# A helical minibinder against a bacterial MOSC domain-containing protein

The surface covered by the binder was made mostly of loops. It lay on a bacterial MOSC domain-containing protein and took in residues from both ends of that chain, with exposed methionines, prolines and leucines set among a few polar side chains. The binder, a 64-residue miniprotein, rested on it mainly through its first two helices.

Target sequence: MMEITATLRSVHTGNNEDYSKPPSPWIEVDLEGFPGDKHRGFQRTAQSWDSEPTGTPRRNERQWSGVSVEELETIRARLDLREPLTATTLGANICVEGIPHFSQLPRGTKLCFPSGAVLLVEENNPPCTWMADQIVAQHTTRSGKPVAGKMFPKYAMGLRGLVGVVDVPGAIQPDESLIVKLCAPTD

Starting binder sequence: MLTRSQKISKLWDKMENIALDKAEEEKGGEELSIEEKKEFIKKFSKEMWKFIFENPKEFDKLIK

In silico complex, binder last:
């Protein structure tokens, strides 16, 4: 089994209309996800891109979303943003540092925290055009040119992060270590 | 000195660039479309993690 030691840099939760999620000093996650979060629950409503019929209930595989410091910096640089691109703006619940190719971790990978909490990776979180509008609204470029928001899906492809579920409840907090337990990818 | 994470990323990026160049050569030198790049990233990442998981000792030699 391959394991990586990394750092949880920040934790976030929120129910804002613009989907931003402010940082928290700690979060107690449970089997429904992150308390107070917009995506909390065991179920979600299937959308047009899901395999289930639109409007029907399905398992909520998106109880949390995560990003990495490294991938955020890559996107920031590609968009020429003056300000940091943050987990708050992207509406992510966690921001981690020290995990190579975080957005490409295989399904079934476990993020294991000192409290015993475990977050289970479900799938890649693709960038969307709505998020580009939030980035444009909150950023300027180093060159002085307008933020190239239409390029965000291209520049963030494979870098926008992951979604998953809570596998084991517990507390998580900024600056603690975590162990990434990689799962063998299936064919 | 690089961390294990940084060593993994360095090898991964090198291998990904080689694979991407080859895929574009097979297309006649044209850049992959957005949809082609999505599929390329998904396939490359799956194969890379599979290699690492199935060949941990060989992988460790490669990142030294």
């Amino acid at each position: 089994m391959m394991e990586i030691t990394a750092t949880l840099r920040s934790v976030h939760t929120g129910n804002n209309e613009d989907y931003s999620k402010p940082p928290s000093p700690w979060i107690e996650v449970d089997l429904e996800g992150f308390p107070g979060d917009k995506h909390r629950g065991f179920q979600r409503t299937a959308q047009s891109w899901d395999s289930e019929p639109t409007g029907t209930p399905r398992r909520n595989e998106r109880q949390w979303s995560g990003v990495s410091v490294e991938e955020l910096e890559t996107i920031r640089a590609r968009l020429d943003l003056r300000e940091p691109l943050t987990a708050t703006t992207l509406g992510a619940n966690i921001c981690v540092e020290g995990i190579p190719h975080f957005s490409q971790l295989p399904r079934g990978t476990k993020l294991c925290f000192p409290s015993g909490a475990v977050l289970l990776v479900e799938e890649n979180n693709p960038p969307c055009t709505w998020m580009a509008d939030q980035i444009v609204a909150q950023h300027t470029t180093r060159s002085g040119k307008p933020v190239a928001g239409k390029m965000f899906p291209k520049y963030a492809m494979g870098l926008r992060g992951l979604v998953g579920v809570v596998d084991v409840p517990g507390a998580i907090q900024p600056d603690e270590s975590l162990i990434v337990k990689l799962c063998a990818p299936t064919d | 000195m690089l961390t294990r994470s940084q060593k993994i990323s360095k090898l991964w990026d090198k291998m990904e660039n080689i694979a991407l160049d080859k895929a574009e050569e097979e297309k006649g030198g044209e850049e992959l479309s957005i949809e082609e790049k999505k599929e390329f990233i998904k396939k490359f990442s799956k194969e890379m993690w599979k290699f690492i998981f199935e060949n941990p000792k060989e992988f460790d030699k490669l990142i030294k």

Nothing here was measured: the structures were predicted, and every effect on binding is a computed judgement of the modelled interface.

At the start, the binder's first helix lay along target Gly98, Pro100 and His101. The second helix ran from target Met157, past Gln104, to the C-terminal stretch between Leu182 and Asp187. Each design was made from the baseline, meaning the best sequence up to that point, and was compared with it. Swaps always refer to binder residues.

## Design 1: Ile34Lys

Ile34Lys weakened the modelled interaction. Ile34, on the second helix, had packed against target Met157, a natural pairing of nonpolar side chains. With lysine there, the binder could not be placed reliably, so no new contacts could be read. Trading a branched hydrocarbon for a flexible, charged chain may have cost some packing in this starting sequence. The swap was dropped.

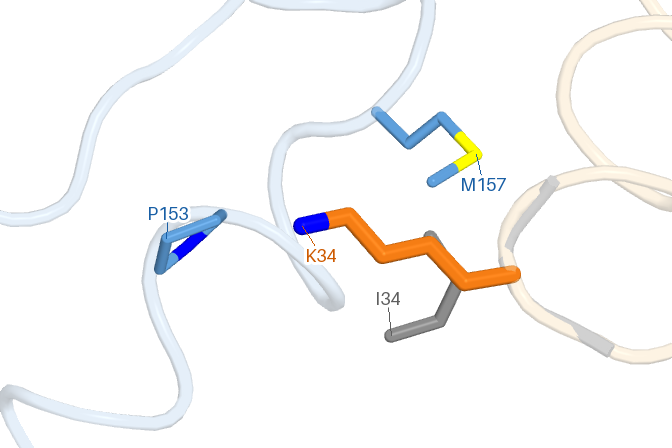
Ile34Lys near target Pro153 and Met157, with the old side chain in gray, the new one in orange and target residues in blue. Throughout, dashed lines are the polar contacts of just the one model drawn; the text follows the consensus of the predictions, so the two can differ.

## Design 2: Lys46Ile

With Lys46Ile, the modelled interaction got weaker. Lys46, further along the second helix, had hydrogen-bonded to the backbone of target Thr186 and Asp187. The new complex was too uncertain to interpret, but an isoleucine side chain cannot donate hydrogen bonds, and the binder plausibly lost a hold on the target's tail. Lys46 stayed.

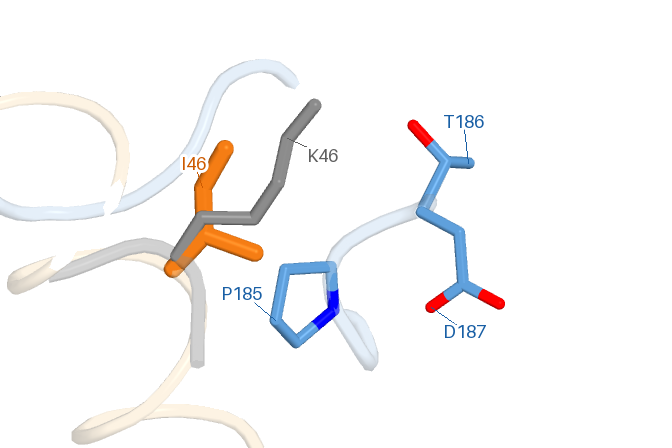
Lys46Ile beside target Pro185, Thr186 and Asp187.

## Design 3: Asp13Thr

Asp13Thr gave a weaker modelled interaction. Asp13, on the first helix, had formed a hydrogen bond with target His101, whereas threonine only grazed that residue. Elsewhere, binder Phe53 gained packing against target Met2. The lost hydrogen bond may have mattered in this still unmodified binder, and aspartate was retained.

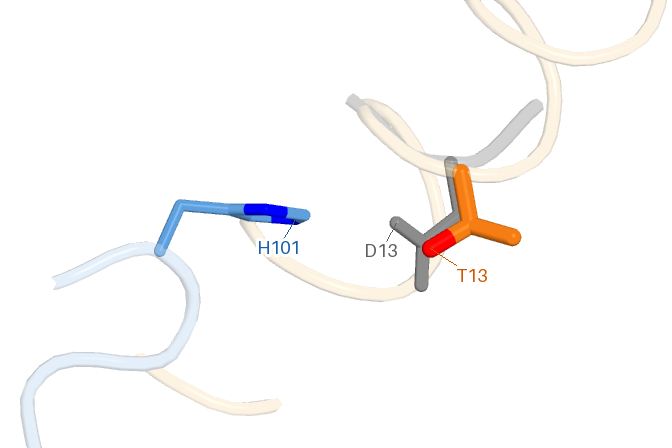
Asp13Thr next to target His101.

## Design 4: Ile8Val and Glu16Ser

The modelled interaction weakened when Ile8Val and Glu16Ser were made together. Both positions lay on the first helix, where Ile8 had packed on target Pro100 and Glu16 had only brushed His101. No dependable binding pose emerged for the pair. Valine offers less surface to a proline ring, and serine favors helices less than glutamate does, so either could have been responsible. Neither was kept.

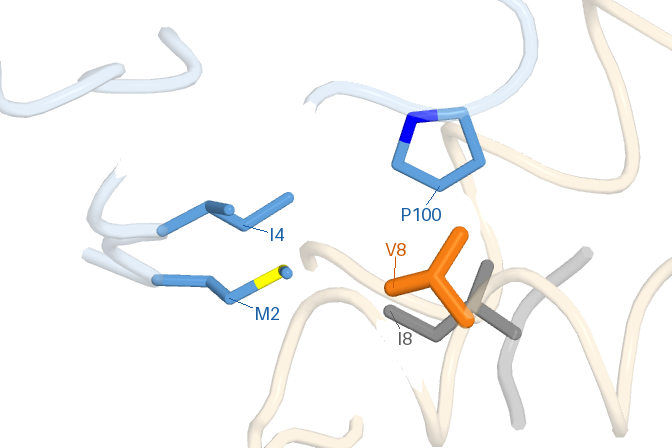
Ile8Val with target Met2, Ile4 and Pro100.

## Design 5: Ser45Tyr

Ser45Tyr made the modelled interaction far weaker. Ser45, in the middle of the second helix, had both packed against target Gln104 and hydrogen-bonded to it. With tyrosine, the binder's placement became uncertain. A serine in direct contact implies a close approach between the chains, and a large aromatic ring probably had no room there. The baseline was unchanged.

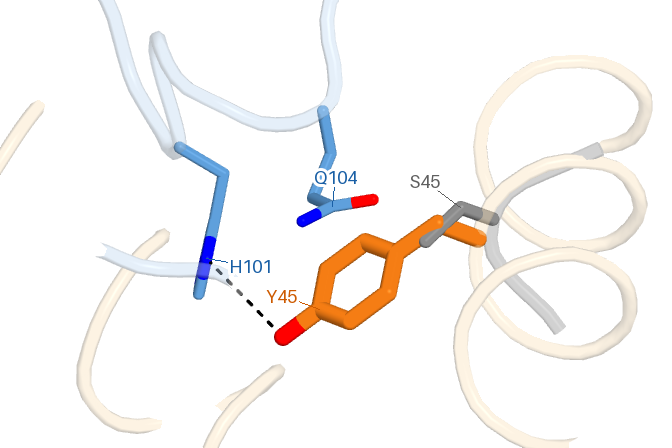
Ser45Tyr near target His101 and Gln104.

## Design 6: Phe59Trp

A weaker modelled interaction followed Phe59Trp. Phe59, on the third helix, had made only glancing contact with target Met2, and the larger tryptophan found no consistent partner on the target. Binder Ser5 also lost its hydrogen bond to the backbone of target Gly98. The bulkier ring may have disturbed how the helices sat together, though these small contact changes did not establish a cause. Phenylalanine remained.

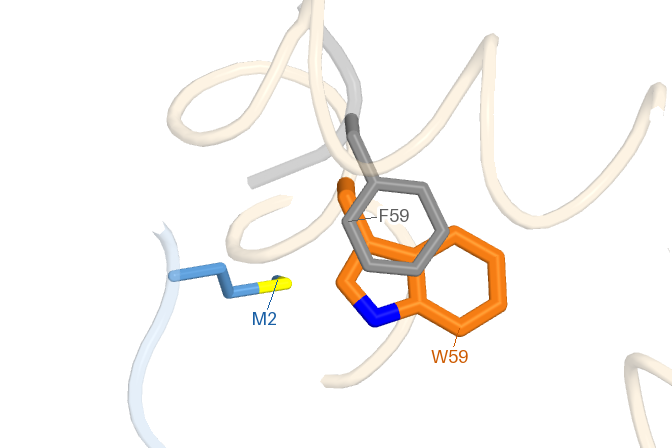
Phe59Trp near target Met2.

## Design 7: Ser45Ala

Ser45Ala strengthened the modelled interaction. Alanine still packed on target Gln104, although it could not make serine's hydrogen bond. Taken with the tyrosine result, this suggested that a close fit mattered more here than a polar partner. Alanine also favors helices and has no hydroxyl to strip of water on binding. This design became the baseline.

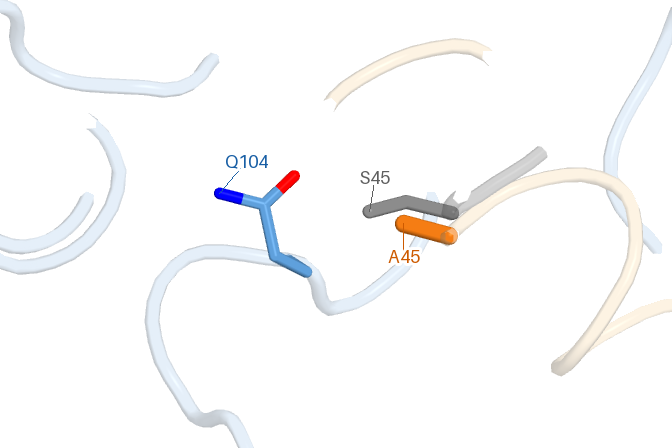
Ser45Ala against target Gln104.

## Design 8: Ile52Met

On the new baseline, Ile52Met left the modelled interaction weaker. Both side chains, late in the second helix, packed on target Met2, but binder Trp49 lost its packing against target Pro185 after the swap. The longer, more flexible methionine may have shifted this end of the helix against the target's C-terminal stretch. Ile52 was retained.

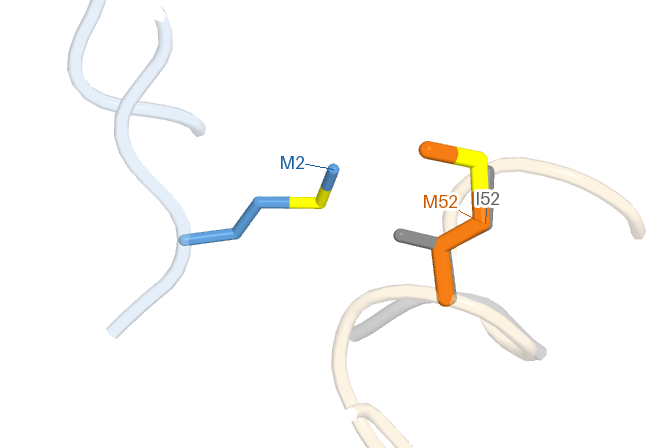
Ile52Met beside target Met2.

## Design 9: Arg4Leu

The modelled interaction became far stronger with Arg4Leu. Arg4, near the start of the first helix, had made no lasting contact with the target. Leucine packed against target Met2 and Ile4, nonpolar residues at the N-terminus that suit a hydrocarbon side chain better than a charged one. Covering them was the likely source of the gain, which came even though binder Ser5 lost its hydrogen bond to the Gly98 backbone. Leu4 joined Ala45 in the baseline.

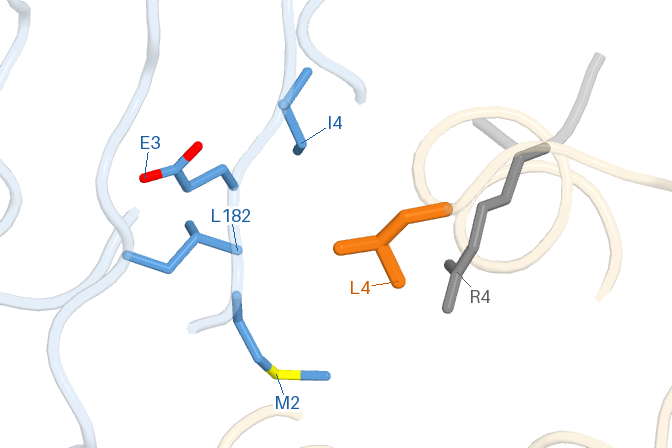
Arg4Leu with target Met2, Glu3, Ile4 and Leu182, the old binder laid onto the new pose.

## Design 10: Ser5Ala and Ile34Tyr

Together, Ser5Ala and Ile34Tyr produced a stronger modelled interaction. Ser5 had by now come to pack on target Ile4 and Pro100, and alanine kept those contacts with a side chain better matched to nonpolar surroundings. Ile34 had packed on target Lys154 and Met157, while tyrosine packed on Pro153 and Met157. Aromatic rings often sit well against proline, so both swaps were chemically reasonable, but their contributions could not be separated. Both were carried forward.

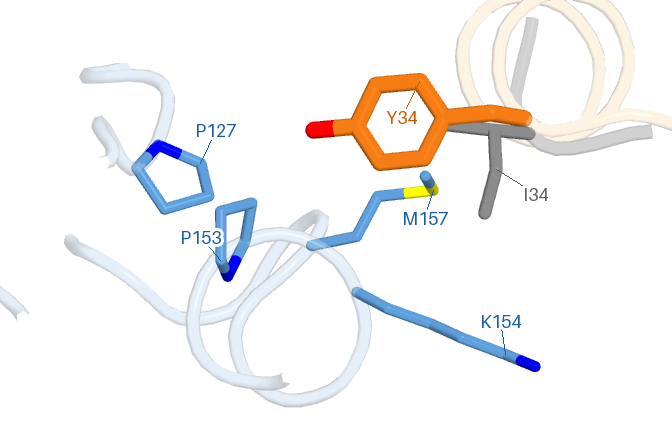
Ile34Tyr among target Pro127, Pro153, Lys154 and Met157.

## Design 11: Ser9Asn and Ile63Val

Ser9Asn with Ile63Val left the modelled interaction about the same. On the first helix, Ser9 had scarcely reached target Pro100, and asparagine packed against it. Position 63, on the third helix, had no regular target contact with either side chain. Binder Lys46 also gained a salt bridge with target Asp187. The added contacts brought no net predicted benefit, and the pair was set aside.

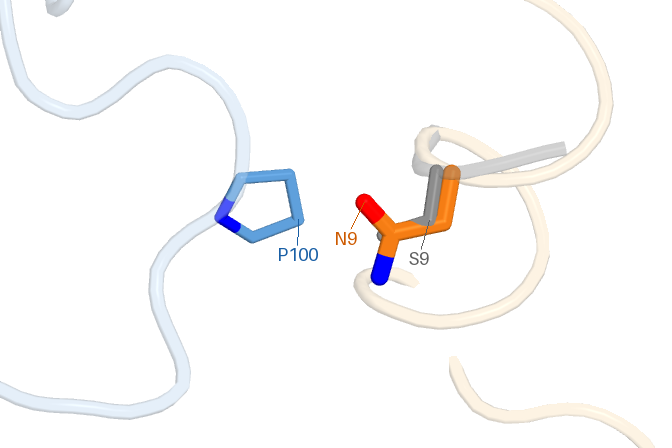
Ser9Asn next to target Pro100.

## Design 12: Trp12His

Trp12His sharply weakened the modelled interaction. Trp12, on the first helix, had packed on target His101 and Gln104. Histidine still touched both and hydrogen-bonded to them as well, but binder Asp13 lost its bond to His101. On the second helix, Tyr34 gained a hydrogen bond to the backbone of target Pro127, Lys38 packed on Pro126, and Ile41 packed on Gln104.

Changes that far away suggested that the binder had shifted. The broad indole ring of tryptophan probably filled space and set the binder's position in a way the smaller ring could not. Trp12 stayed.

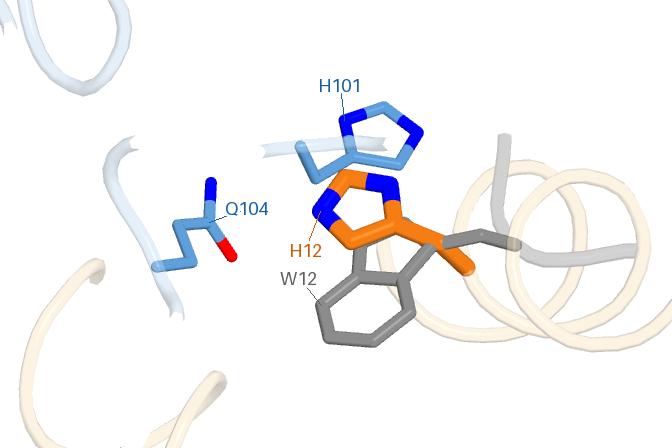
Trp12His against target His101 and Gln104.

## Design 13: Glu16Gln

Glu16Gln made no real difference to the modelled interaction. In this baseline, Glu16 on the first helix had no persistent target contact, and neither did glutamine. Removing the charge while keeping the size appeared harmless at a position outside the interface. The swap was not adopted.

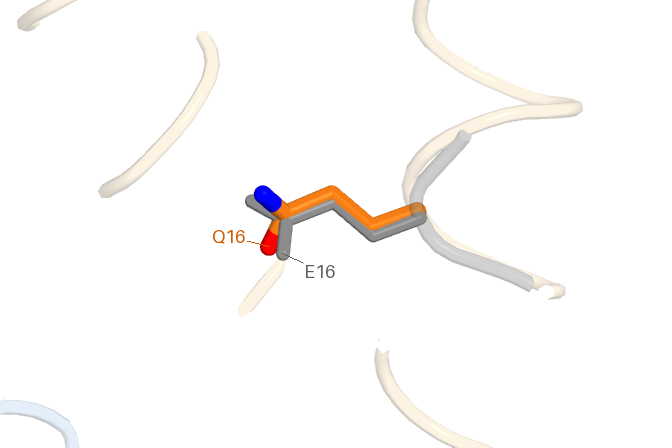
Glu16Gln, with no target residue close enough to be drawn.

## Design 14: Glu47Ala

After Glu47Ala, the modelled interaction was essentially unchanged. Although position 47 came directly after Lys46, neither glutamate nor alanine engaged the target there. Consecutive residues in a helix point roughly a quarter turn apart, so an interface residue's neighbor can easily miss the surface. The baseline kept Glu47.

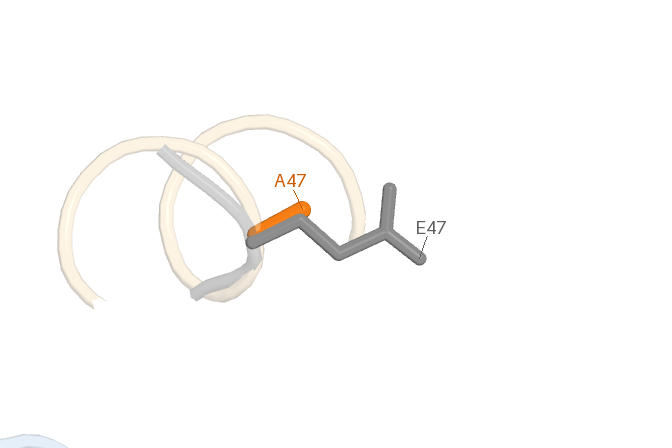
Glu47Ala, with no target residue near enough to appear.

## Design 15: Asp13Thr

Made on the current baseline, Asp13Thr left the modelled interaction roughly level. As in design 3, a hydrogen bond to target His101 gave way to a marginal touch, but this time without a clear penalty. The swaps adopted since then may have made the binder less dependent on that bond, a sign that a swap's effect can depend on the sequence around it. With no gain, Asp13 remained.

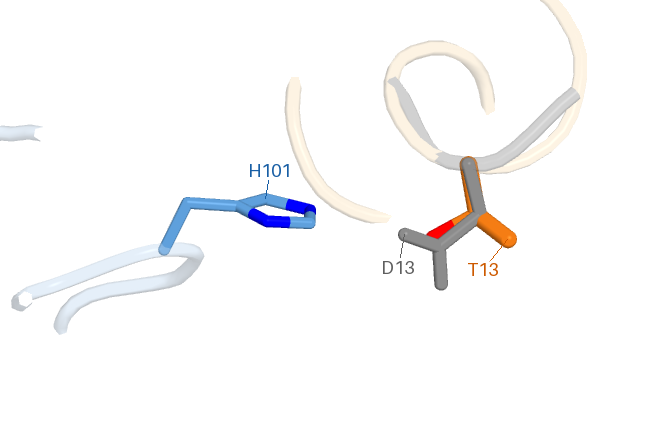
Asp13Thr beside target His101.

## Design 16: Tyr34Lys

The modelled interaction held steady with Tyr34Lys. Tyrosine had packed on target Pro153 and Met157, and lysine kept only the Met157 contact, presumably through the hydrocarbon part of its chain. Lysine had been unfavorable here in design 1, so the position may have become more forgiving once the binder had more support elsewhere. The result also suggested that the ring's contact with Pro153 was dispensable. Tyr34 stayed in the baseline.

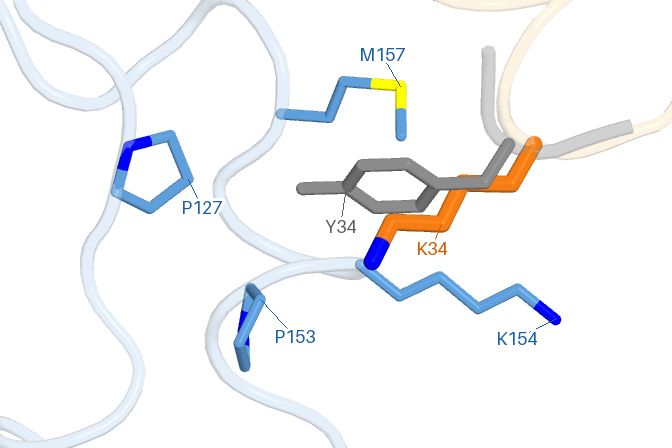
Tyr34Lys among target Pro127, Pro153, Lys154 and Met157.

## Design 17: Tyr34Asp and Lys38Ser

Combining Tyr34Asp and Lys38Ser neither strengthened nor weakened the modelled interaction appreciably. Aspartate gave up tyrosine's packing on target Pro153, formed a salt bridge with Lys154 and still touched Met157. One helical turn along, serine packed on Met157 as Lys38 had. The salt bridge may have offset lost packing, or this end of the interface may simply have been tolerant. Neither swap was carried forward.

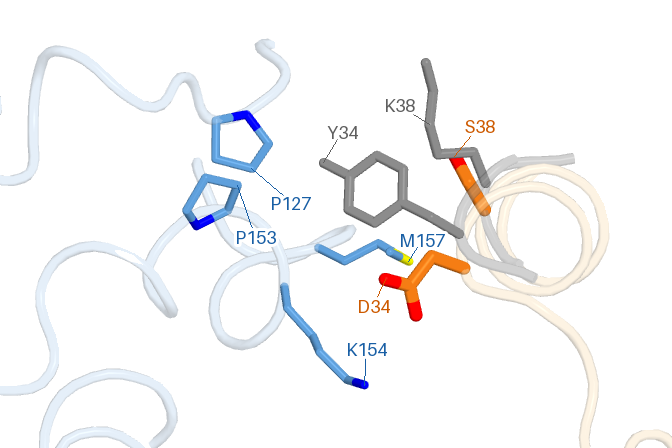
Tyr34Asp and Lys38Ser near target Pro127, Pro153, Lys154 and Met157.

## Design 18: Trp12Asn

Trp12Asn resulted in a much weaker modelled interaction. Asparagine hydrogen-bonded to target His101 and Gln104 but kept tryptophan's packing only on His101. Binder Glu16 gained a hydrogen bond to Gln104, and, as with histidine, Tyr34 bonded to the Pro127 backbone and Lys38 packed on Pro126. Meanwhile, binder Ile41 lost its packing on target Met157, and Trp49 lost its packing on Leu105.

Both smaller, polar replacements for Trp12 had thus added hydrogen bonds, apparently moved the binder and fared far worse. Tryptophan's bulk was the likeliest thing missing, and the swap was dropped.

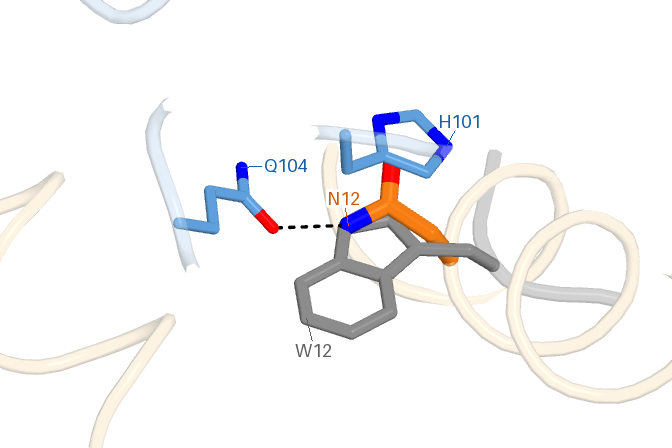
Trp12Asn against target His101 and Gln104.

## The final binder

The best sequence overall was design 10, which carried Arg4Leu, Ser5Ala, Ile34Tyr and Ser45Ala. Its modelled interaction was far stronger than that of the starting binder, and its interface was predicted with confidence.

Final binder sequence: MLTLAQKISKLWDKMENIALDKAEEEKGGEELSYEEKKEFIKKFAKEMWKFIFENPKEFDKLIK

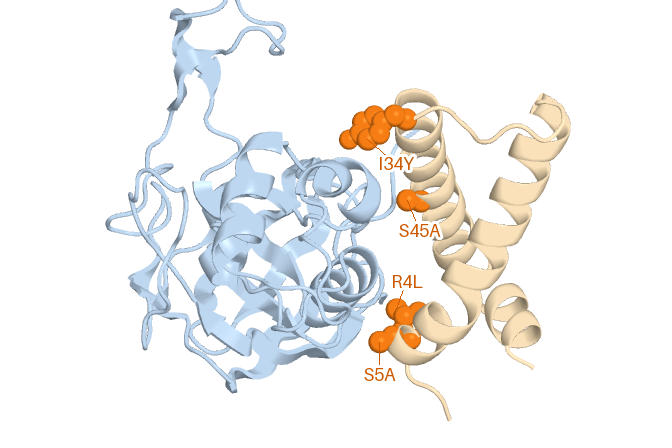
The whole final complex, with the target in pale blue, the binder in pale orange and the side chains that differ from the start as orange spheres.

## What the predictions favored on this target

The predictions favored nonpolar cover for target Met2, Ile4 and Pro100. Leucine at binder position 4 gave the largest single predicted gain, with Ala5 and Ile8 packing alongside it, although those positions were only varied in paired swaps. Around target His101 and Gln104, side-chain size appeared decisive: position 12 needed a large ring, supplied by tryptophan, while position 45 did best with a small alanine.

At the target's C-terminal stretch, the predictions favored keeping Lys46, which bonded to the backbone of Thr186 and Asp187. Binder Trp49 packed on target Leu105, Pro106, Leu182 and Pro185 and bonded to the Gln104 backbone, Phe53 covered Met2 and Leu182 through Pro185, and Lys50 paired with Asp187. These residues were never swapped, so their importance was inferred from contacts alone. Binder residues 34, 37, 38 and 41 surrounded target Met157, and in the improved binder position 34 tolerated aromatic or charged side chains. Positions 13, 16 and 47 also accepted the swaps tried on that baseline.

The predictions argued against bulk at position 45, smaller polar residues at 12, isoleucine at 46, methionine at 52 and tryptophan at 59. Overall, they favored well-fitted packing over extra hydrogen bonds, which did not make up for a missing large side chain.